Varying a nanobody against YfiR

The surface that this nanobody covered on YfiR, an uncharacterized HTH-type transcriptional regulator from Bacillus subtilis, was mostly helical. It offered a cluster of aromatic and aliphatic side chains, along with charged groups and the backbone of a short loop. Every structure and effect described here came from computational prediction, with nothing measured.

The target sequence was: MSPKVTKEHKDKRQAEILEAAKTVFKRKGFELTTMKDVVEESGFSRGGVYLYFSSTEEMFRRIIETGLDEGLRKLDKSAEHQSVWASISSYLDELTEGLRDVADTLAPVQFEYLVTAWRNEERRQYLEKRYDLFVERFSRLLQKGIDQGEFQPVQPLATIAKFFLNMNDGIIQNALYFDEEKADVSGLAESAKLYLKTVLQADEK

The starting nanobody was: QLQLVESGGGLVQAGGSMRLSCAASRNVPIIIIGWHRQAPGKQRELVAKILFKKKSYADSVKGRFTISRDNTKNTVYLQMNSLKVEDTAVYYCAAIVFSTLQEYWGQGTQVTVSS

Predicted complex (target, then binder):
Amino acid sequence: MSPKVTKEHKDKRQAEILEAAKTVFKRKGFELTTMKDVVEESGFSRGGVYLYFSSTEEMFRRIIETGLDEGLRKLDKSAEHQSVWASISSYLDELTEGLRDVADTLAPVQFEYLVTAWRNEERRQYLEKRYDLFVERFSRLLQKGIDQGEFQPVQPLATIAKFFLNMNDGIIQNALYFDEEKADVSGLAESAKLYLKTVLQADEK
Amino acid sequence: QLQLVESGGGLVQAGGSMRLSCAASRNVPIIIIGWHRQAPGKQRELVAKILFKKKSYADSVKGRFTISRDNTKNTVYLQMNSLKVEDTAVYYCAAIVFSTLQEYWGQGTQVTVSS
């Protein structure tokens, strides 16, 4: 008989399994990671892992969804204590510093998942949903800036959000592939800030 | 267009070793390059890859196969040791190019492991 499980116990167990999965993904990448790998890394039984997750792709999607949600909430919370523009600008400043060890994060694995998406219709559909979700939530943050008088956009908010996402992903891609001089993360982050300030007509100082 | 040409396949005795080569026709940035195999009547499977700089292996070949890259020769190698009859397959090299995100495949090279 399975033990009775509370919501708190279930959430904690899922988080423990996902941390094990992150470790394996960083080591083996997405395509070569198996359920057996995660079971072994987690120290739980096969049945214990399968109770919560049916596949490594389900685990991976949960990991990147949680990361996206946490990142957007951090921006929202930052915008409660300073301007929306300052929150976005600080993110871009921190991006340069955060990418020094980018090869040791999940970023290579996320990029693997993206570039192999054309091989799998379900993965393409998932990435479209992720794209739409980012565009929606980032647009809401920009709208808050409009409502507070910070922004007078000269482009549609969705267009601005899409451009920002592509710049962000491109900067990370450069950091993964090229050395620091060629990647030019700082220069690209400054270009992103210039674009955003211009099209939002951000009124800082 | 990028062409990938595999070589080094053939007949080998079980327990033996063999090295496959995959030569790229151009020096272009490659994000992912790897070796796949397809045994008779089976689906194609990825056995080894390089994602940026990180090497990864399928469990069935881990410890026996080693993937490596020589960027000066635009060539990727698969060193196969302790070969088993079940390693018999057509081996394909595949790469995803940075600038186009397109996937390119070689024509394949036969590896046959005799008992």

Numbering runs sequentially along each chain, without an antibody scheme. At the start, the binder's Phe52, in CDR2, lay against target Pro108, Phe111, Leu176 and Tyr177. Binder Lys49, Asp59 and Glu103 formed salt bridges with target Glu112, Lys28 and Arg119, respectively. Each variant was made from the best design so far, the working design, and compared with it.

The first variant combined Val28Ala and Ile32Met in CDR1. Val28 had no steady target contact, while Ile32 rested on target Glu112. The variant was predicted to bind neither more strongly nor more weakly, so the starting design stayed. Alanine grazed target Tyr177, and methionine only brushed Glu31, Glu112 and Thr116. Such glancing contacts probably offered little net gain.

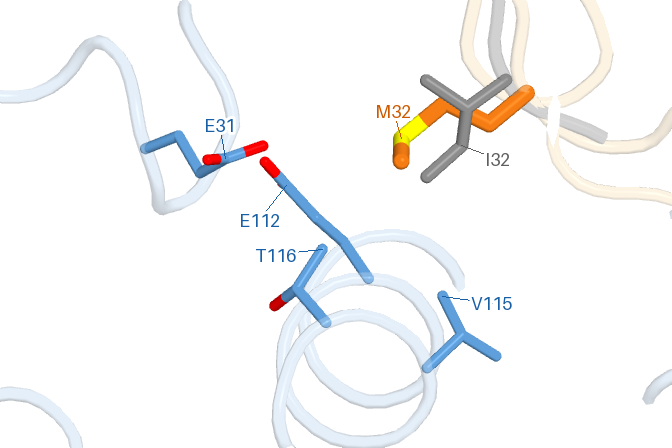
Ile32Met is shown near target Glu31, Glu112, Val115 and Thr116, with the old side chain gray, the new one orange and target residues blue. Dashes in these pictures mark polar contacts in a single prediction; a bond that most other predictions lack is treated as absent in the text.

Next came Phe98Arg in CDR3, replacing a ring that lay against target Gln173, Tyr177 and Phe178. Predicted binding rose, and this became the working design. Arginine hydrogen-bonded to target Gln173, Asn174 and the backbone of Gly170, while binder Ile96 gained contact with target Val115. A long side chain tipped with hydrogen-bond donors may have suited the polar groups beside the target's aromatic rings.

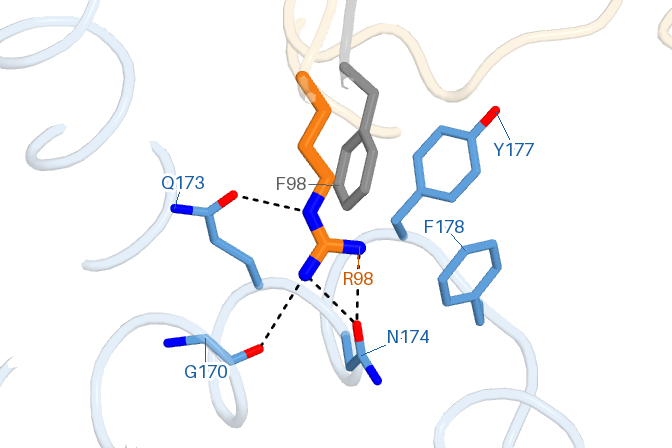
Phe98Arg is shown with target Gly170, Gln173, Asn174, Tyr177 and Phe178.

Pro29Leu and Ile31Pro were made together in CDR1, where Pro29 touched target Tyr177 and Ile31 now touched Val115. The computed advantage went to the variant, and both substitutions were carried forward. Leucine reached target Tyr177 and Phe178, the new proline met Phe111 and Tyr177, and binder Ile32 also gained Phe111. Fuller coverage of these rings probably outweighed the losses, which included binder Arg98's hydrogen bond to target Gln173. Neither substitution could be credited alone.

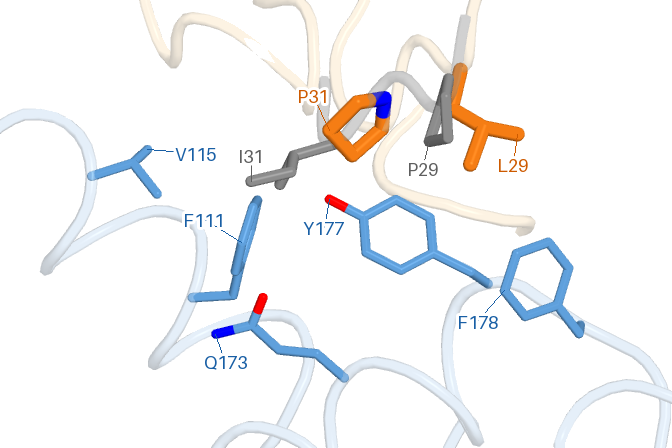
Pro29Leu and Ile31Pro are shown with target Phe111, Val115, Gln173, Tyr177 and Phe178.

Another variant paired Ser56Phe in CDR2 with Arg98Ile. Ser56 touched target Lys28 and hydrogen-bonded to its backbone, while Arg98 by now leaned on target Tyr177. This binder was expected to bind less avidly than the working design and was set aside. Phenylalanine spread over target Arg27, Lys28 and Gly29, isoleucine met Phe111, and CDR1 lost contacts with Phe111 and Phe178. Removing either polar side chain, or disturbing CDR1, could have been responsible.

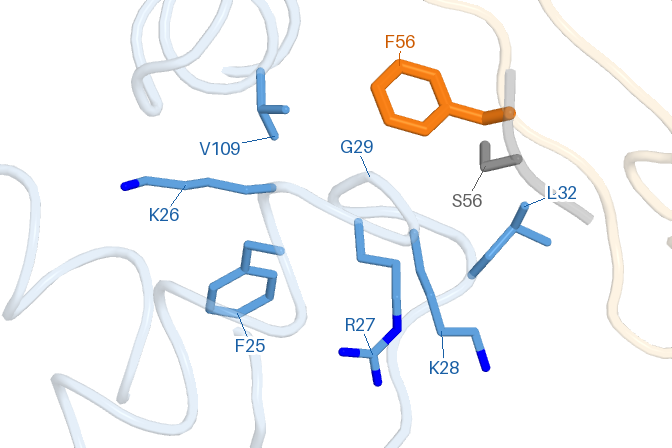
Ser56Phe is shown with target residues Phe25 through Gly29, Leu32 and Val109.

Leu29Trp came with Lys54Ile in CDR2. Leu29 sat against target Tyr177 and Phe178, whereas Lys54 only skimmed target Lys26 and Arg27. The pair left predicted affinity about unchanged and was not kept. Tryptophan touched the same rings as leucine, isoleucine met target Lys28 and Pro108, and binder Arg98 regained hydrogen bonds to target Gln173 and Asn174. The added contacts brought no evident benefit, and leucine may already have been large enough.

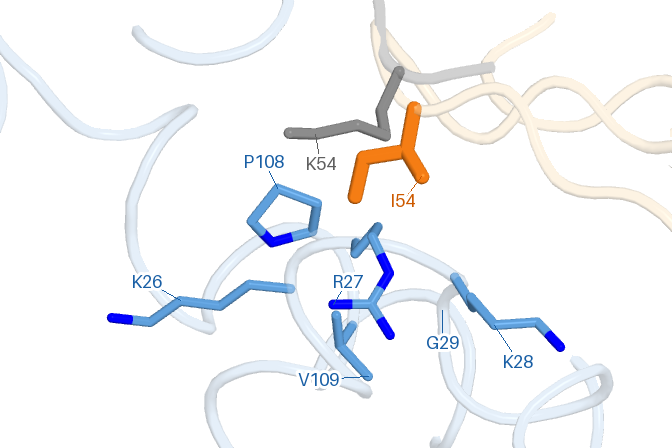
Lys54Ile is shown with target Lys26 through Gly29, Pro108 and Val109.

Ser56Ala removed the binder hydroxyl that bonded to the backbone of target Lys28. It came out level with the working design in the prediction, and serine stayed. Alanine still touched Lys28, and contacts appeared elsewhere with target Leu32, Val115 and Phe178. The hydrogen bond therefore seemed dispensable, or at least easily compensated.

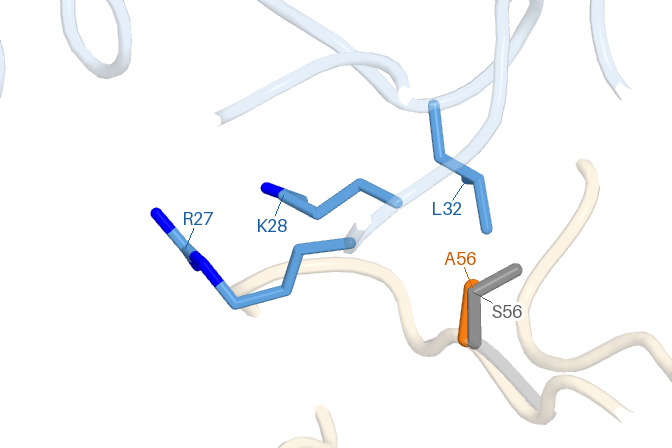
Ser56Ala is shown with target Arg27, Lys28 and Leu32.

The Leu51Trp variant enlarged a CDR2 side chain that nestled against target Pro108 and Glu112. It was predicted to be by far the weaker binder, so leucine remained. Tryptophan kept Pro108, gave up Glu112 and reached target Lys28, Gly29 and Val109, while binder Lys54 and Ser56 found new hydrogen bonds to the target backbone. The bulky ring may have forced CDR2 into a poorer fit despite these extra contacts.

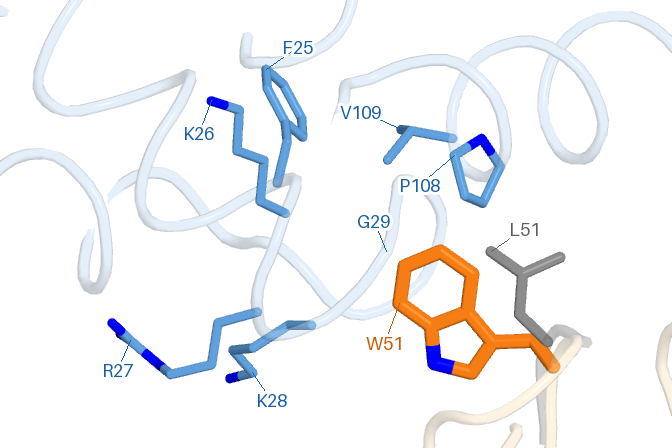
Leu51Trp is shown with target Phe25 through Gly29, Pro108 and Val109.

Pro31Val altered the CDR1 residue lying against target Phe111 and Tyr177. Modelled binding dropped sharply, and proline was retained. Valine touched the same rings, binder Ile32 lost target Glu112, and some contacts were gained elsewhere, which hardly explained so large a fall. Proline restricts its own backbone, so it may have held the loop in a shape that valine could not maintain.

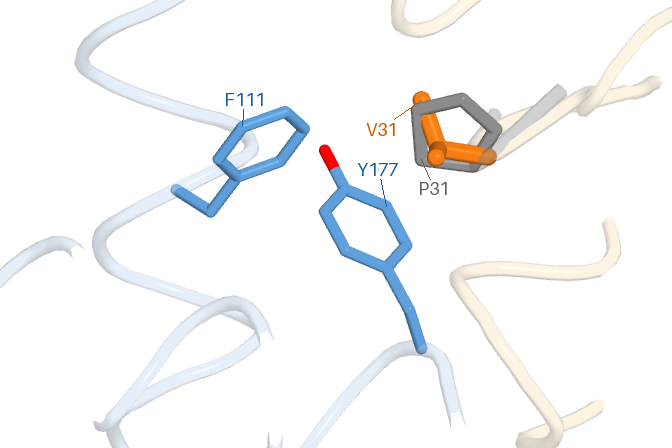
Pro31Val is shown with target Phe111 and Tyr177.

Ser56Phe then returned alongside Ile96Thr in CDR3. Ser56 bonded to the backbone of target Lys28, and Ile96 made only faint contact with target Val115. The predicted result was a tie, leaving the working design unchanged. Phenylalanine again covered target Arg27, Lys28 and Gly29, and threonine settled against Val115. CDR1 lost the same contacts as when Ser56Phe accompanied Arg98Ile. That pointed toward Arg98Ile as the earlier liability, although neither pair isolated it.

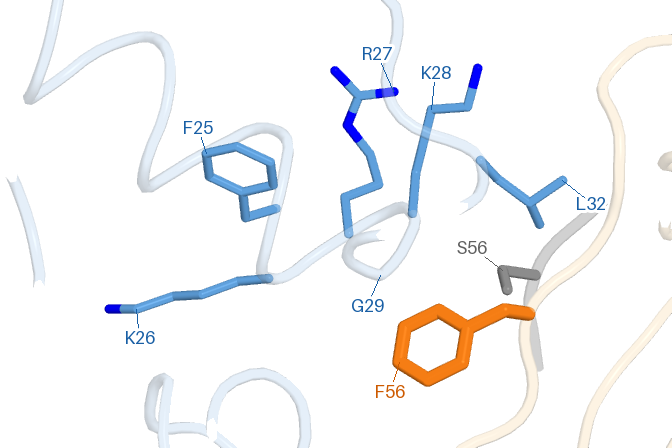
Ser56Phe is shown with target Phe25 through Gly29 and Leu32.

Arg98Phe restored the original CDR3 ring in place of the arginine resting on target Tyr177. This binder was expected to hold the target less avidly, so arginine stayed. Phenylalanine touched target Phe111 and Gln173. Binder Pro31 lost target Tyr177, although the backbone of binder Ile30 gained a hydrogen bond to it. The result agreed with the earlier exchange and suggested that hydrophobic packing could not replace what arginine supplied.

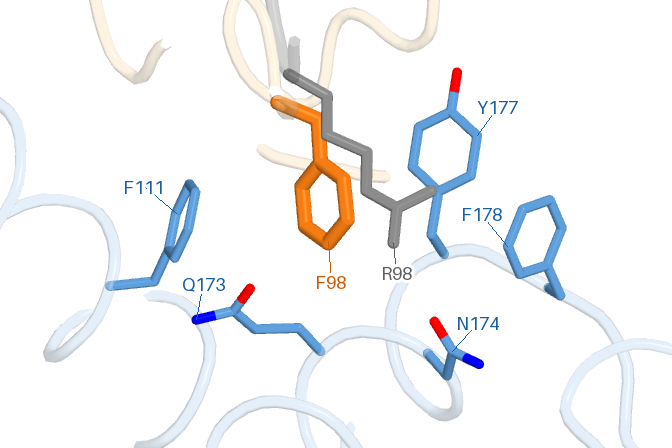
Arg98Phe is shown with target Phe111, Gln173, Asn174, Tyr177 and Phe178.

Gln102Lys put a positive charge at a CDR3 position with no consistent target contact. It kept computed affinity about the same and was not adopted. Lysine lay against target Trp118, and binder Arg98 picked up target Asn174 and Phe178. Lysine can interact favorably with an aromatic face, but this contact was perhaps too peripheral to matter.

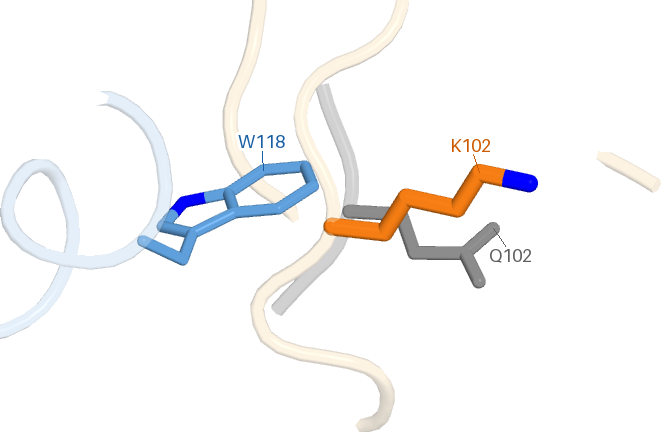
Gln102Lys is shown with target Trp118.

Ser56Ala and Gln102Lys were then combined, changing the serine bonded to target Lys28 and the glutamine that lacked a steady partner. The prediction placed this variant level with the working design, which stood. Alanine kept its contact with Lys28, but the new lysine did not hold on to target Trp118, consistent with a marginal interaction. A new salt bridge between binder Lys53 and target Asp179 brought no apparent net gain.

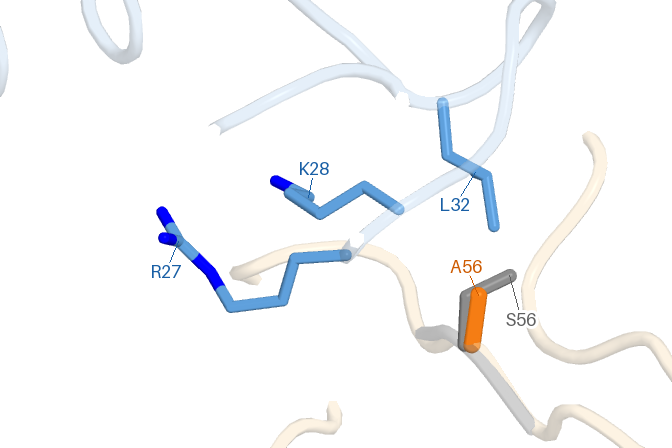
Ser56Ala is shown beside target Arg27, Lys28 and Leu32.

The Lys55Pro variant changed a CDR2 residue that only grazed target Arg27. It was predicted to be a slightly stronger binder and became the working design. Proline touched Arg27 just as lightly, while binder Lys49 regained contact with target Leu32. Direct contacts explained little. Proline may have steadied the loop, or removing a positive charge near the target's Lys26, Arg27 and Lys28 may have helped.

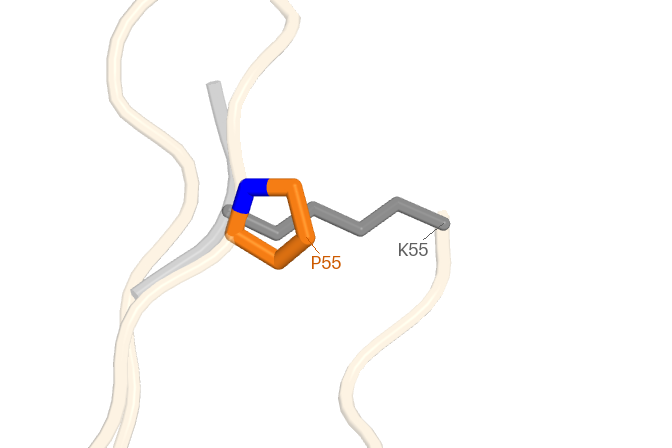
Lys55Pro is shown with no target residue near enough to be drawn.

Arg98Tyr offered a ring with a hydroxyl in place of the binder arginine lying on target Tyr177. Predicted binding fell, and arginine was kept. Tyrosine hydrogen-bonded to target Asn174, and the backbone of binder Ile30 bonded to Tyr177. Hydrogen bonding alone thus seemed insufficient at position 98, where arginine's charge or flexible reach may have mattered more.

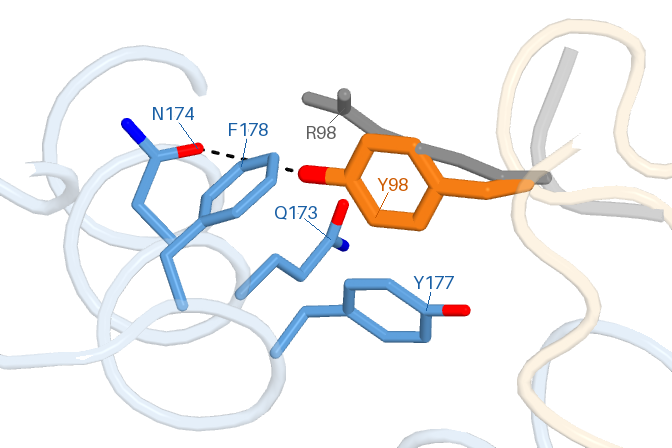
Arg98Tyr is shown with target Gln173, Asn174, Tyr177 and Phe178.

The best design overall carried Pro29Leu, Ile31Pro, Lys55Pro and Phe98Arg. It was predicted to bind far better than the start, with a confidently modelled interface.

Its sequence was: QLQLVESGGGLVQAGGSMRLSCAASRNVLIPIIGWHRQAPGKQRELVAKILFKKPSYADSVKGRFTISRDNTKNTVYLQMNSLKVEDTAVYYCAAIVRSTLQEYWGQGTQVTVSS

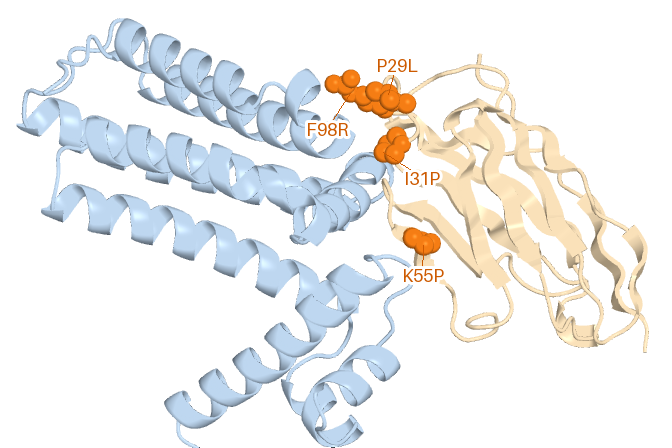
The whole final complex is shown with the target pale blue, the binder pale orange and the side chains that differ from the start as orange spheres.

The predictions favored a binder that covered the target's Phe111, Tyr177 and Phe178 with nonpolar side chains, supplied here by Leu29, Pro31, Ile32, Phe52 and Leu101. Salt bridges from binder Lys49, Asp59 and Glu103 accompanied that packing, although these residues, like Phe52 and Leu101, were never varied. The clearest preferences in the binder were proline at 31, leucine at 51 and arginine at 98, even though arginine's hydrogen bonds came and went. Proline at 55 was slightly favored, and positions 56 and 102 tolerated change. The substitutions to avoid, by these predictions, were phenylalanine or tyrosine at 98, probably isoleucine there too, and above all valine at 31 and tryptophan at 51.